# Fitting an antibody Fv to a DUF2922 domain protein

The Fv covers a mixed surface on its target, a DUF2922 domain-containing protein from Selenomonadaceae: a largely hydrophobic patch where strands meet a helix, bordered by loops with exposed backbone. Every structure and binding outcome here comes from prediction, and nothing has been measured.

Target sequence: MSTKKQLRMTMTMSSGKEMTMSLADPKDGLTKAEVTTCLQNVIDKKAIVAGEAYPVSIKDIAIQTVDTEKLS

Starting Fv: VH: EVQLVQSGAEVKKPGSSVKVSCKASGGTFSDYLISWVRQAPGQGLEWMGGIVIMLYAKNYAQKFQGRVTITADESTSTAYMELSSLRSEDTAVYYCARSDGMDFGFLSWGQGTLVTVSS VL: NFMLTQPHSVSESPGKTVTISCTRSSGNIDDYSFYWYQQRPGSAPTTVIYRNDKRRSGVPDRFSGSIDSSSNSASLTISGLKTEDEADYYCQSDDYGTFYSVFGGGTKLTVL

Predicted structure:
Amino acid sequence: MSTKKQLRMTMTMSSGKEMTMSLADPKDGLTKAEVTTCLQNVIDKKAIVAGEAYPVSIKDIAIQTVDTEKLS
Amino acid sequence: EVQLVQSGAEVKKPGSSVKVSCKASGGTFSDYLISWVRQAPGQGLEWMGGIVIMLYAKNYAQKFQGRVTITADESTSTAYMELSSLRSEDTAVYYCARSDGMDFGFLSWGQGTLVTVSS
Amino acid sequence: NFMLTQPHSVSESPGKTVTISCTRSSGNIDDYSFYWYQQRPGSAPTTVIYRNDKRRSGVPDRFSGSIDSSSNSASLTISGLKTEDEADYYCQSDDYGTFYSVFGGGTKLTVL
Repeated sequence: MSTKKQLRMTMTMSSGKEMTMSLADPKDGLTKAEVTTCLQNVIDKKAIVAGEAYPVSIKDIAIQTVDTEKLS
Repeated sequence: EVQLVQSGAEVKKPGSSVKVSCKASGGTFSDYLISWVRQAPGQGLEWMGGIVIMLYAKNYAQKFQGRVTITADESTSTAYMELSSLRSEDTAVYYCARSDGMDFGFLSWGQGTLVTVSS
Repeated sequence: NFMLTQPHSVSESPGKTVTISCTRSSGNIDDYSFYWYQQRPGSAPTTVIYRNDKRRSGVPDRFSGSIDSSSNSASLTISGLKTEDEADYYCQSDDYGTFYSVFGGGTKLTVL
């Protein structure tokens, strides 16, 4: 069996558009508080921009898990 | 000012692996995105992958998927890149680069580590 | 997945102005950020422009970045060219949705 995890983060941008980011292999036991801290720092510092748009709020945080079981 | 200091040059045989270190100083390591960028002789810059330290979450360029592993140790403020199954075309200078949060705009660059793959 | 296209080389005389282009193969350029790096022979790259048009600390005012939506390209403009500006210049852009970054092929600037 193999397990693959993706951290998915959706932010509302200053343009009104949404941006969803996906990262592989987040640490085990990752909490909403840890992700919120990271994303709030991104918001506070405008550390991610898309053209002139910058993030203004966190809309959603999720972990997507895919388990693959090889049949024997 | 954030400084990135990389490990020294390496000479490797085909089929082996190399692990390059990148020690950060002068800031808060957990706030960084550390990326690895390589440059073959006479060639351009090529992004290999990166790690968001606070989340310990990473992504790799498709070309290197399955051969590259990027890790970090917060206690020593050090990121690592390991490239396995080395070939002669992996001969390059390997750079680490630092940006803040999840921004790809690099603000600090390591000095580079020459990895030579030869028989 | 996208590509960034730069001219292979550009040249111009001291005191003149040069513009290096960087064209993104897909997506609306207004939805992405561009970065510019300078690399002298034997040295690590250094950051010149971040977030399209912002100069890194210590970069002279004669370096500027811009975006042109109609051509789907970013540009690095260097005015008042000096011989020390002779270097390779790389653009970089990203795709935050897939958390992926790409460099252009690089442009060799010669100051004659």

Binder residues carry H: or L: for the heavy or light chain, and target residues have no prefix. Numbering is sequential along each chain. Each variant is built on and compared with the best design so far, the incumbent.

## CDR-H2 and the target's loop and helix

The variant H:L55G/H:Y56M/L:Y96F is predicted to be severely damaging. In the starting design, H:L55 rests against V35 and C38 and forms a backbone hydrogen bond with K27, H:Y56 lies against K27, and L:Y96 meets M19 and I48. The variant cannot be placed reliably on the target, so its contacts are unknown. Removing the leucine side chain is a plausible cause, but the three replacements cannot be separated.

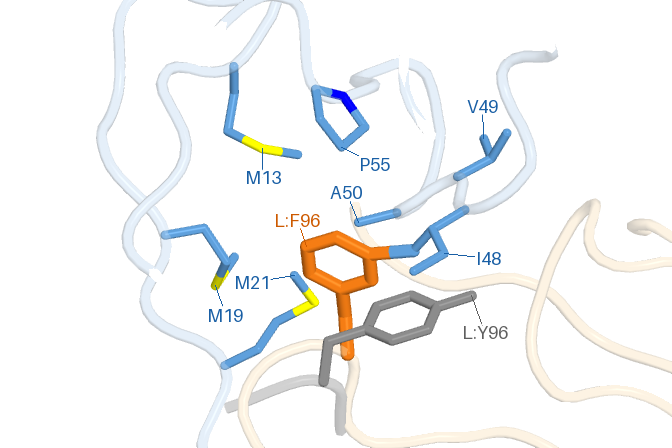
The L:Y96F site, with the old side chain in gray, the new one in orange, and target residues including M19, M21 and I48 in blue. These views use one predicted model apiece and draw its polar contacts as dashes; some don't hold up in repeat predictions, and the text doesn't count them.

With H:Y56G alone, the modelled interface improves, and this variant becomes the incumbent. Glycine gives up the tyrosine's packing against K27 and only skims the stretch from A24 to K27. Meanwhile, the H:M54 backbone gains a hydrogen bond to K27, and H:M102 reaches V42. Less bulk, or glycine's greater backbone freedom, may let the neighbouring residues settle better.

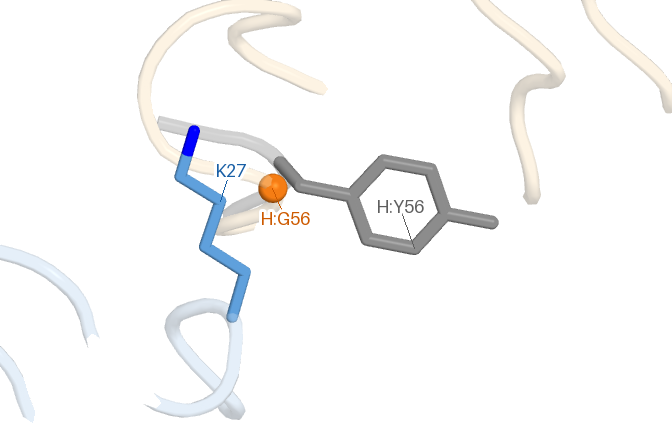
H:Y56G beside target residue K27.

H:L55Q is expected to reduce affinity sharply. Leucine contacts L7, V35 and C38, while glutamine contacts L7, L30 and C38 and retains the backbone bond with K27. Elsewhere, H:M54 gains E34 and H:M102 loses C38. The two side chains are of similar size, so the likely problem is polarity: an amide sheds water to enter this greasy pocket and finds no hydrogen-bond partner in return.

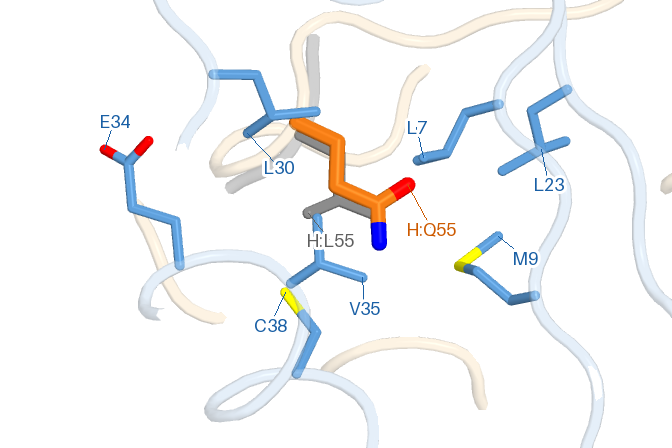
H:L55Q among target residues including L7, L30, V35 and C38.

## CDR-H3, the light chain and the strand edge

H:S99G/H:G101N/L:S33Y is predicted to be advantageous, and all three replacements are carried forward. L:S33 bonds to the V49 backbone, whereas the tyrosine bonds to the K46 backbone and lies across A47, I48 and V49. H:N101 touches and hydrogen-bonds to N41, where glycine has no lasting contact. Position H:99 has no steady partner in either form. H:M54 also gains E34, and L:D31 bonds to the G51 backbone. Tyrosine and asparagine both plausibly help by covering more surface, though neither is tested alone.

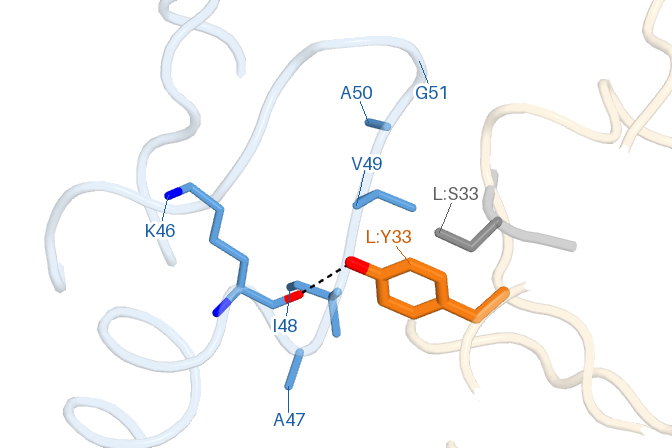
L:S33Y against the target loop from K46 to G51.

H:S30R/L:G97S is predicted to be neutral, so the incumbent stays. Unlike the serine it replaces, H:R30 reaches the target, forming a salt bridge with E34 but also approaching the positive K27. L:S97 loses glycine's backbone bond with S22 and only brushes T20, M21 and S22. The attraction may be offset by the repulsion or the lost bond.

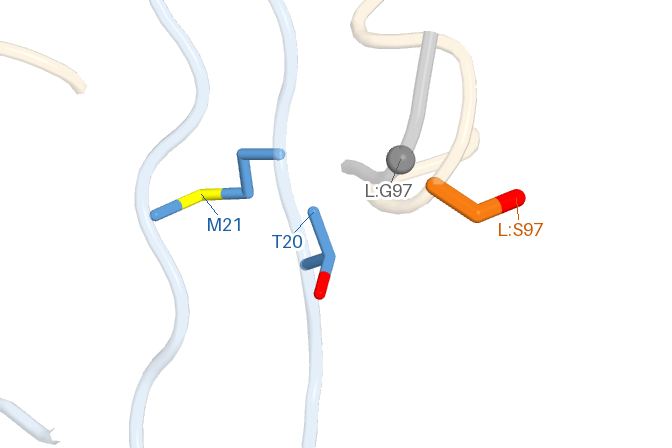
L:G97S next to target residues T20 and M21.

The modelled interface deteriorates with H:A57L/L:D30T. Leucine keeps alanine's contacts with L23 and P26 and adds L7, while L:T30 preserves the backbone bond with G51. Despite some gains elsewhere, the backbone bond between H:K58 and A24 disappears, as do the H:E74 salt bridge with K27 and the packing of H:N101 against N41. One reading is that the larger side chain pushes CDR-H2 out of position.

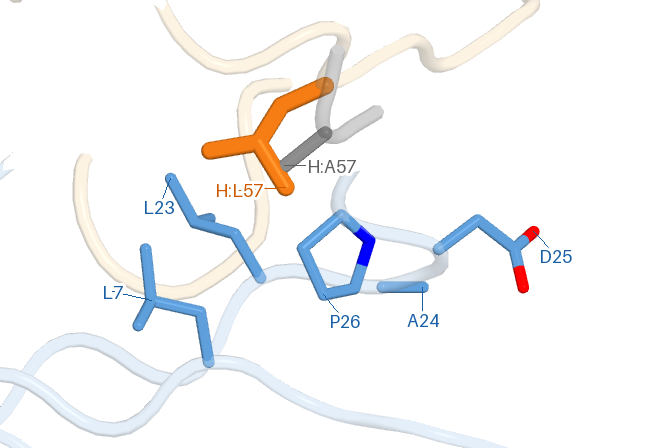
H:A57L with target L7 and the stretch from L23 to P26.

H:K58R/L:D30R/L:G97S is predicted to be tolerated, without displacing the incumbent. H:R58 keeps the backbone bond with A24 and adds a bond to the D25 backbone. L:R30 still pairs with G51 despite the charge reversal, and L:S97 again loses the S22 bond. Positions H:58 and L:30 engage through their main chains, which probably explains their latitude in side chain.

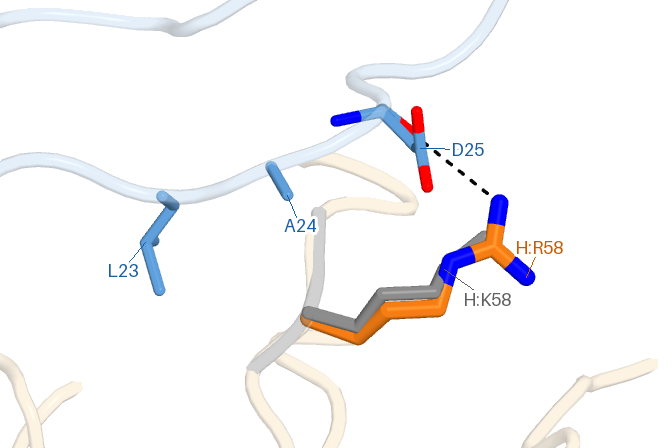
H:K58R alongside target residues L23, A24 and D25.

## The hydrophobic patches around I48 and C38

L:Y33D/L:Y96E is predicted to be deleterious. Aspartate at L:33 loses both the K46 backbone bond and the packing across A47 to V49. Glutamate at L:96 trades firm contact with I48 for glancing contact with M19, M21, I48 and V49. L:F99 picks up M21 and S22, but the bonds from L:R51 to K45 and from L:G97 to S22 are lost. Carboxylates seem poor substitutes for rings over this nonpolar surface.

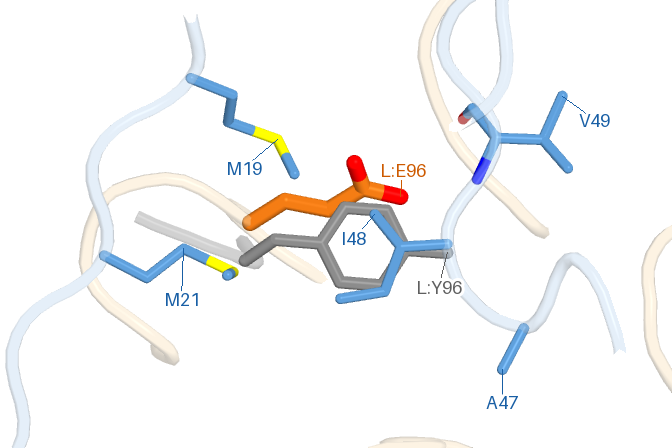
L:Y96E near target residues including M19, M21, I48 and V49.

H:M54Y/H:L55F/H:N101F is expected to reduce affinity. H:Y54 keeps K27, E34 and C38 but loses T37. H:F55 adds L7, M9 and L23 to the leucine's contacts in this incumbent. H:F101 touches C38 and N41 but cannot make asparagine's side-chain hydrogen bond. All three rings meet C38, so crowding is a reasonable suspicion, as is the missing bond. Touching more residues does not guarantee a better fit.

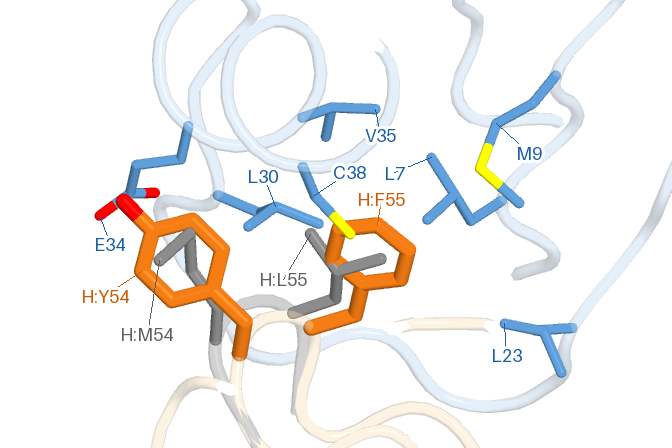
H:L55F and H:M54Y with target residues including L7, M9, E34, V35 and C38.

## Backbone contacts along CDR-H2 and the light-chain loops

H:K58L leaves the modelled interface about as good as before, and lysine is retained. Both residues make the same backbone bond with A24. This single replacement suggests that the positive charge at H:58 contributes little.

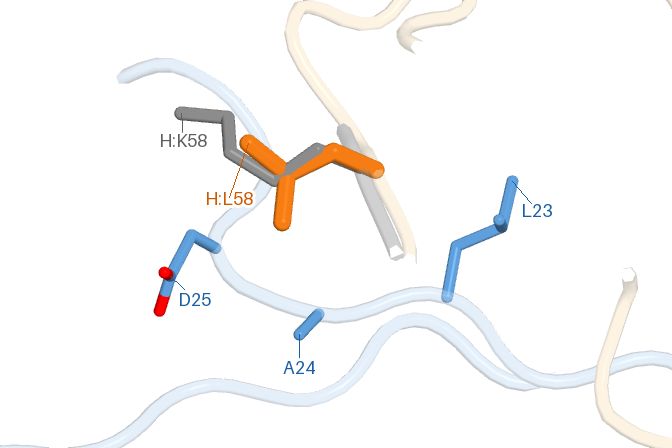
H:K58L beside the target stretch from L23 to D25.

For L:Y32L/L:R51W/L:G97Y, the predicted effect is neutral, and the incumbent stands. Position L:32 only grazes V49 either way. Tryptophan loses arginine's bond to the K45 backbone but leans on K45 and A47. L:Y97 keeps the S22 backbone bond and adds M19, while H:M102 gains L23 and H:F104 gains I48. This edge appears to have room for large side chains, with no net reward for the added packing.

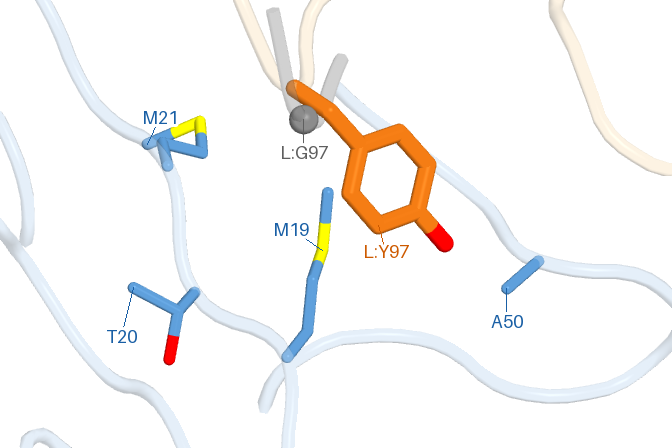
L:G97Y with target residues M19, T20, M21 and A50.

H:A57E is predicted to be strongly deleterious. Glutamate still touches L23 and P26 and even bonds to the A24 backbone. However, H:K58 loses its own bond with A24, L:G97 loses its bond with S22, and L:R51 leaves A47. As with leucine here, extra bulk seems to disturb the backbone pairing, and placing a charge against nonpolar residues probably adds to the cost.

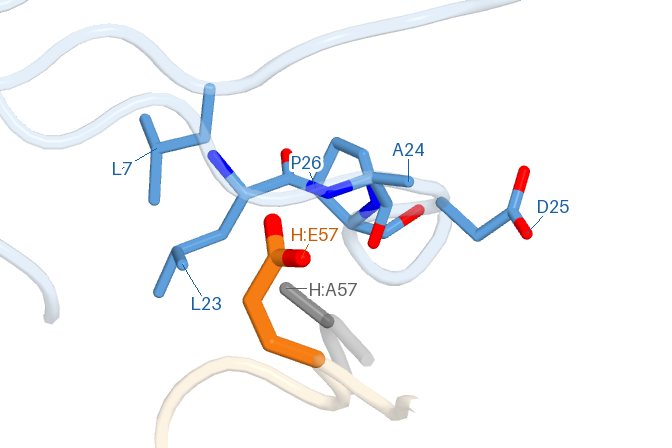
H:A57E near target residues L7, L23, A24, D25 and P26.

With H:A57L/L:R51D, the modelled interface deteriorates markedly. Leucine again adds L7 while the H:K58 bond with A24 and the H:E74 salt bridge vanish. L:D51 loses arginine's hold on K45 and A47, and the L:G97 bond with S22 goes too. The drop exceeds that of the earlier H:A57L variant, which suggests a further penalty from aspartate, a short side chain that cannot donate a hydrogen bond to a backbone carbonyl.

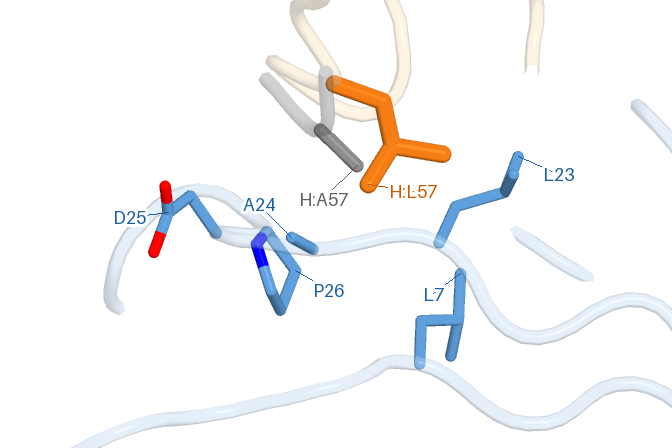
The H:A57L site, with target residues including L7, L23 and P26.

H:G56S/L:R51H/L:Y96F is predicted to be damaging. H:S56 now presses against K27, and the salt bridge from H:E74 to that lysine is lost. L:H51 makes only faint contact with K45 to A47, offering neither arginine's hydrogen bond nor tryptophan's packing. L:F96 keeps I48 and adds M21. The contacts point toward the first two replacements, but a cost from removing the tyrosine hydroxyl cannot be excluded.

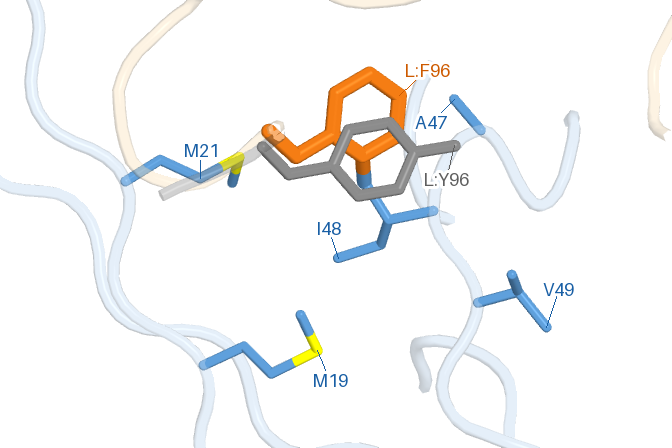
L:Y96F among target residues M19, M21, A47, I48 and V49.

## The A47 loop and the V35 pocket

H:D103E/L:K54Q is expected to enhance affinity, and the pair joins the incumbent. Glutamate, longer by a methylene, reaches A47 where aspartate has no stable contact in the preceding incumbent. Neither residue at L:54 engages the target steadily. Farther away, H:V52 gains L23 and H:N59 bonds to the backbone of S22 and A24, while H:M102 loses M9 and L:R51 loses A47. A small shift of the whole Fv may be involved, but the contacts do not show which replacement is responsible.

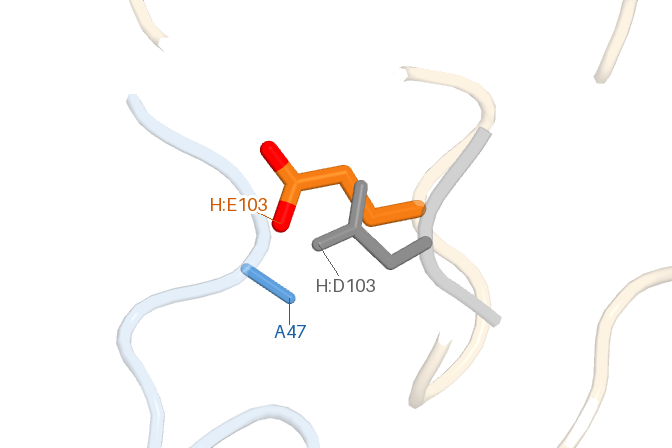
H:D103E beside target residue A47.

H:L55Y/L:Y33F is predicted to be highly damaging. H:Y55 keeps leucine's contacts, adds L23 and L30, and bonds to the V35 backbone, yet H:N59 loses its bonds to S22 and A24 and H:M102 loses C38. L:F33 still covers A47 to V49 but, lacking the hydroxyl, loses the K46 bond. An overfilled pocket and the lost polar anchor could both contribute.

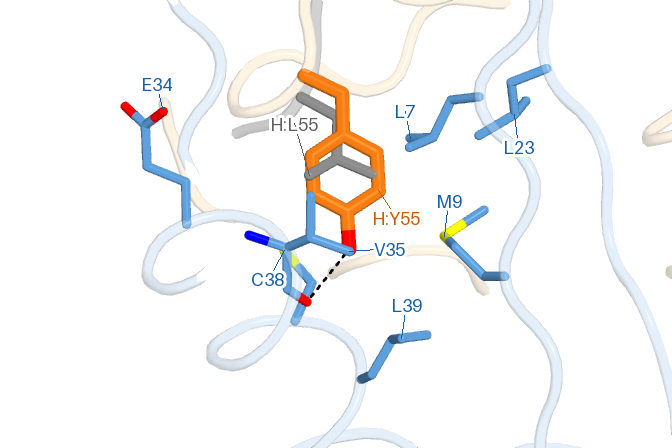
H:L55Y among target residues including L7, M9, L23, V35 and C38.

## The whole interface

The best design carries H:Y56G/H:S99G/H:G101N/H:D103E/L:S33Y/L:K54Q. It is predicted to be far better than the start, and its interface is modelled with confidence.

Final Fv: VH: EVQLVQSGAEVKKPGSSVKVSCKASGGTFSDYLISWVRQAPGQGLEWMGGIVIMLGAKNYAQKFQGRVTITADESTSTAYMELSSLRSEDTAVYYCARGDNMEFGFLSWGQGTLVTVSS VL: NFMLTQPHSVSESPGKTVTISCTRSSGNIDDYYFYWYQQRPGSAPTTVIYRNDQRRSGVPDRFSGSIDSSSNSASLTISGLKTEDEADYYCQSDDYGTFYSVFGGGTKLTVL

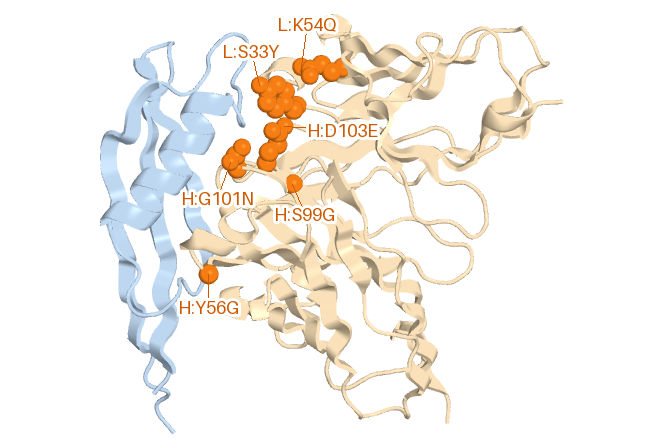
The final complex, with the target in pale blue, the binder in pale orange, and side chains that differ from the start as orange spheres.

The predictions favor a closely fitted CDR-H2. Leucine suits H:55, in the pocket formed by L7, M9, V35 and C38. Glutamine there is very costly by itself, and every combination containing glycine or an aromatic ring there also loses ground. Small residues are preferred next door, with glycine at H:56 and alanine at H:57, apparently leaving the loop free to bond with K27 and A24. H:58 accepts lysine, arginine or leucine, all of which preserve its backbone pairing.

Along the helix, the favored design keeps methionines at H:54 and H:102 and places asparagine at H:101 against N41. Over the K46 to V49 loop, it uses tyrosine at L:33 for both ring and hydroxyl, supported by L:Y96, glutamate at H:103, and a long hydrogen-bond donor at L:51, where tryptophan also appears tolerable. These preferences are less certain because the replacements come in groups.

The models argue against polar or oversized residues in the H:55 pocket, bulk at H:57, and acidic residues at H:57, L:33, L:51 or L:96. Overall, they favor nonpolar side chains sized to cover the hydrophobic surface while leaving the surrounding hydrogen bonds to the target's backbone intact.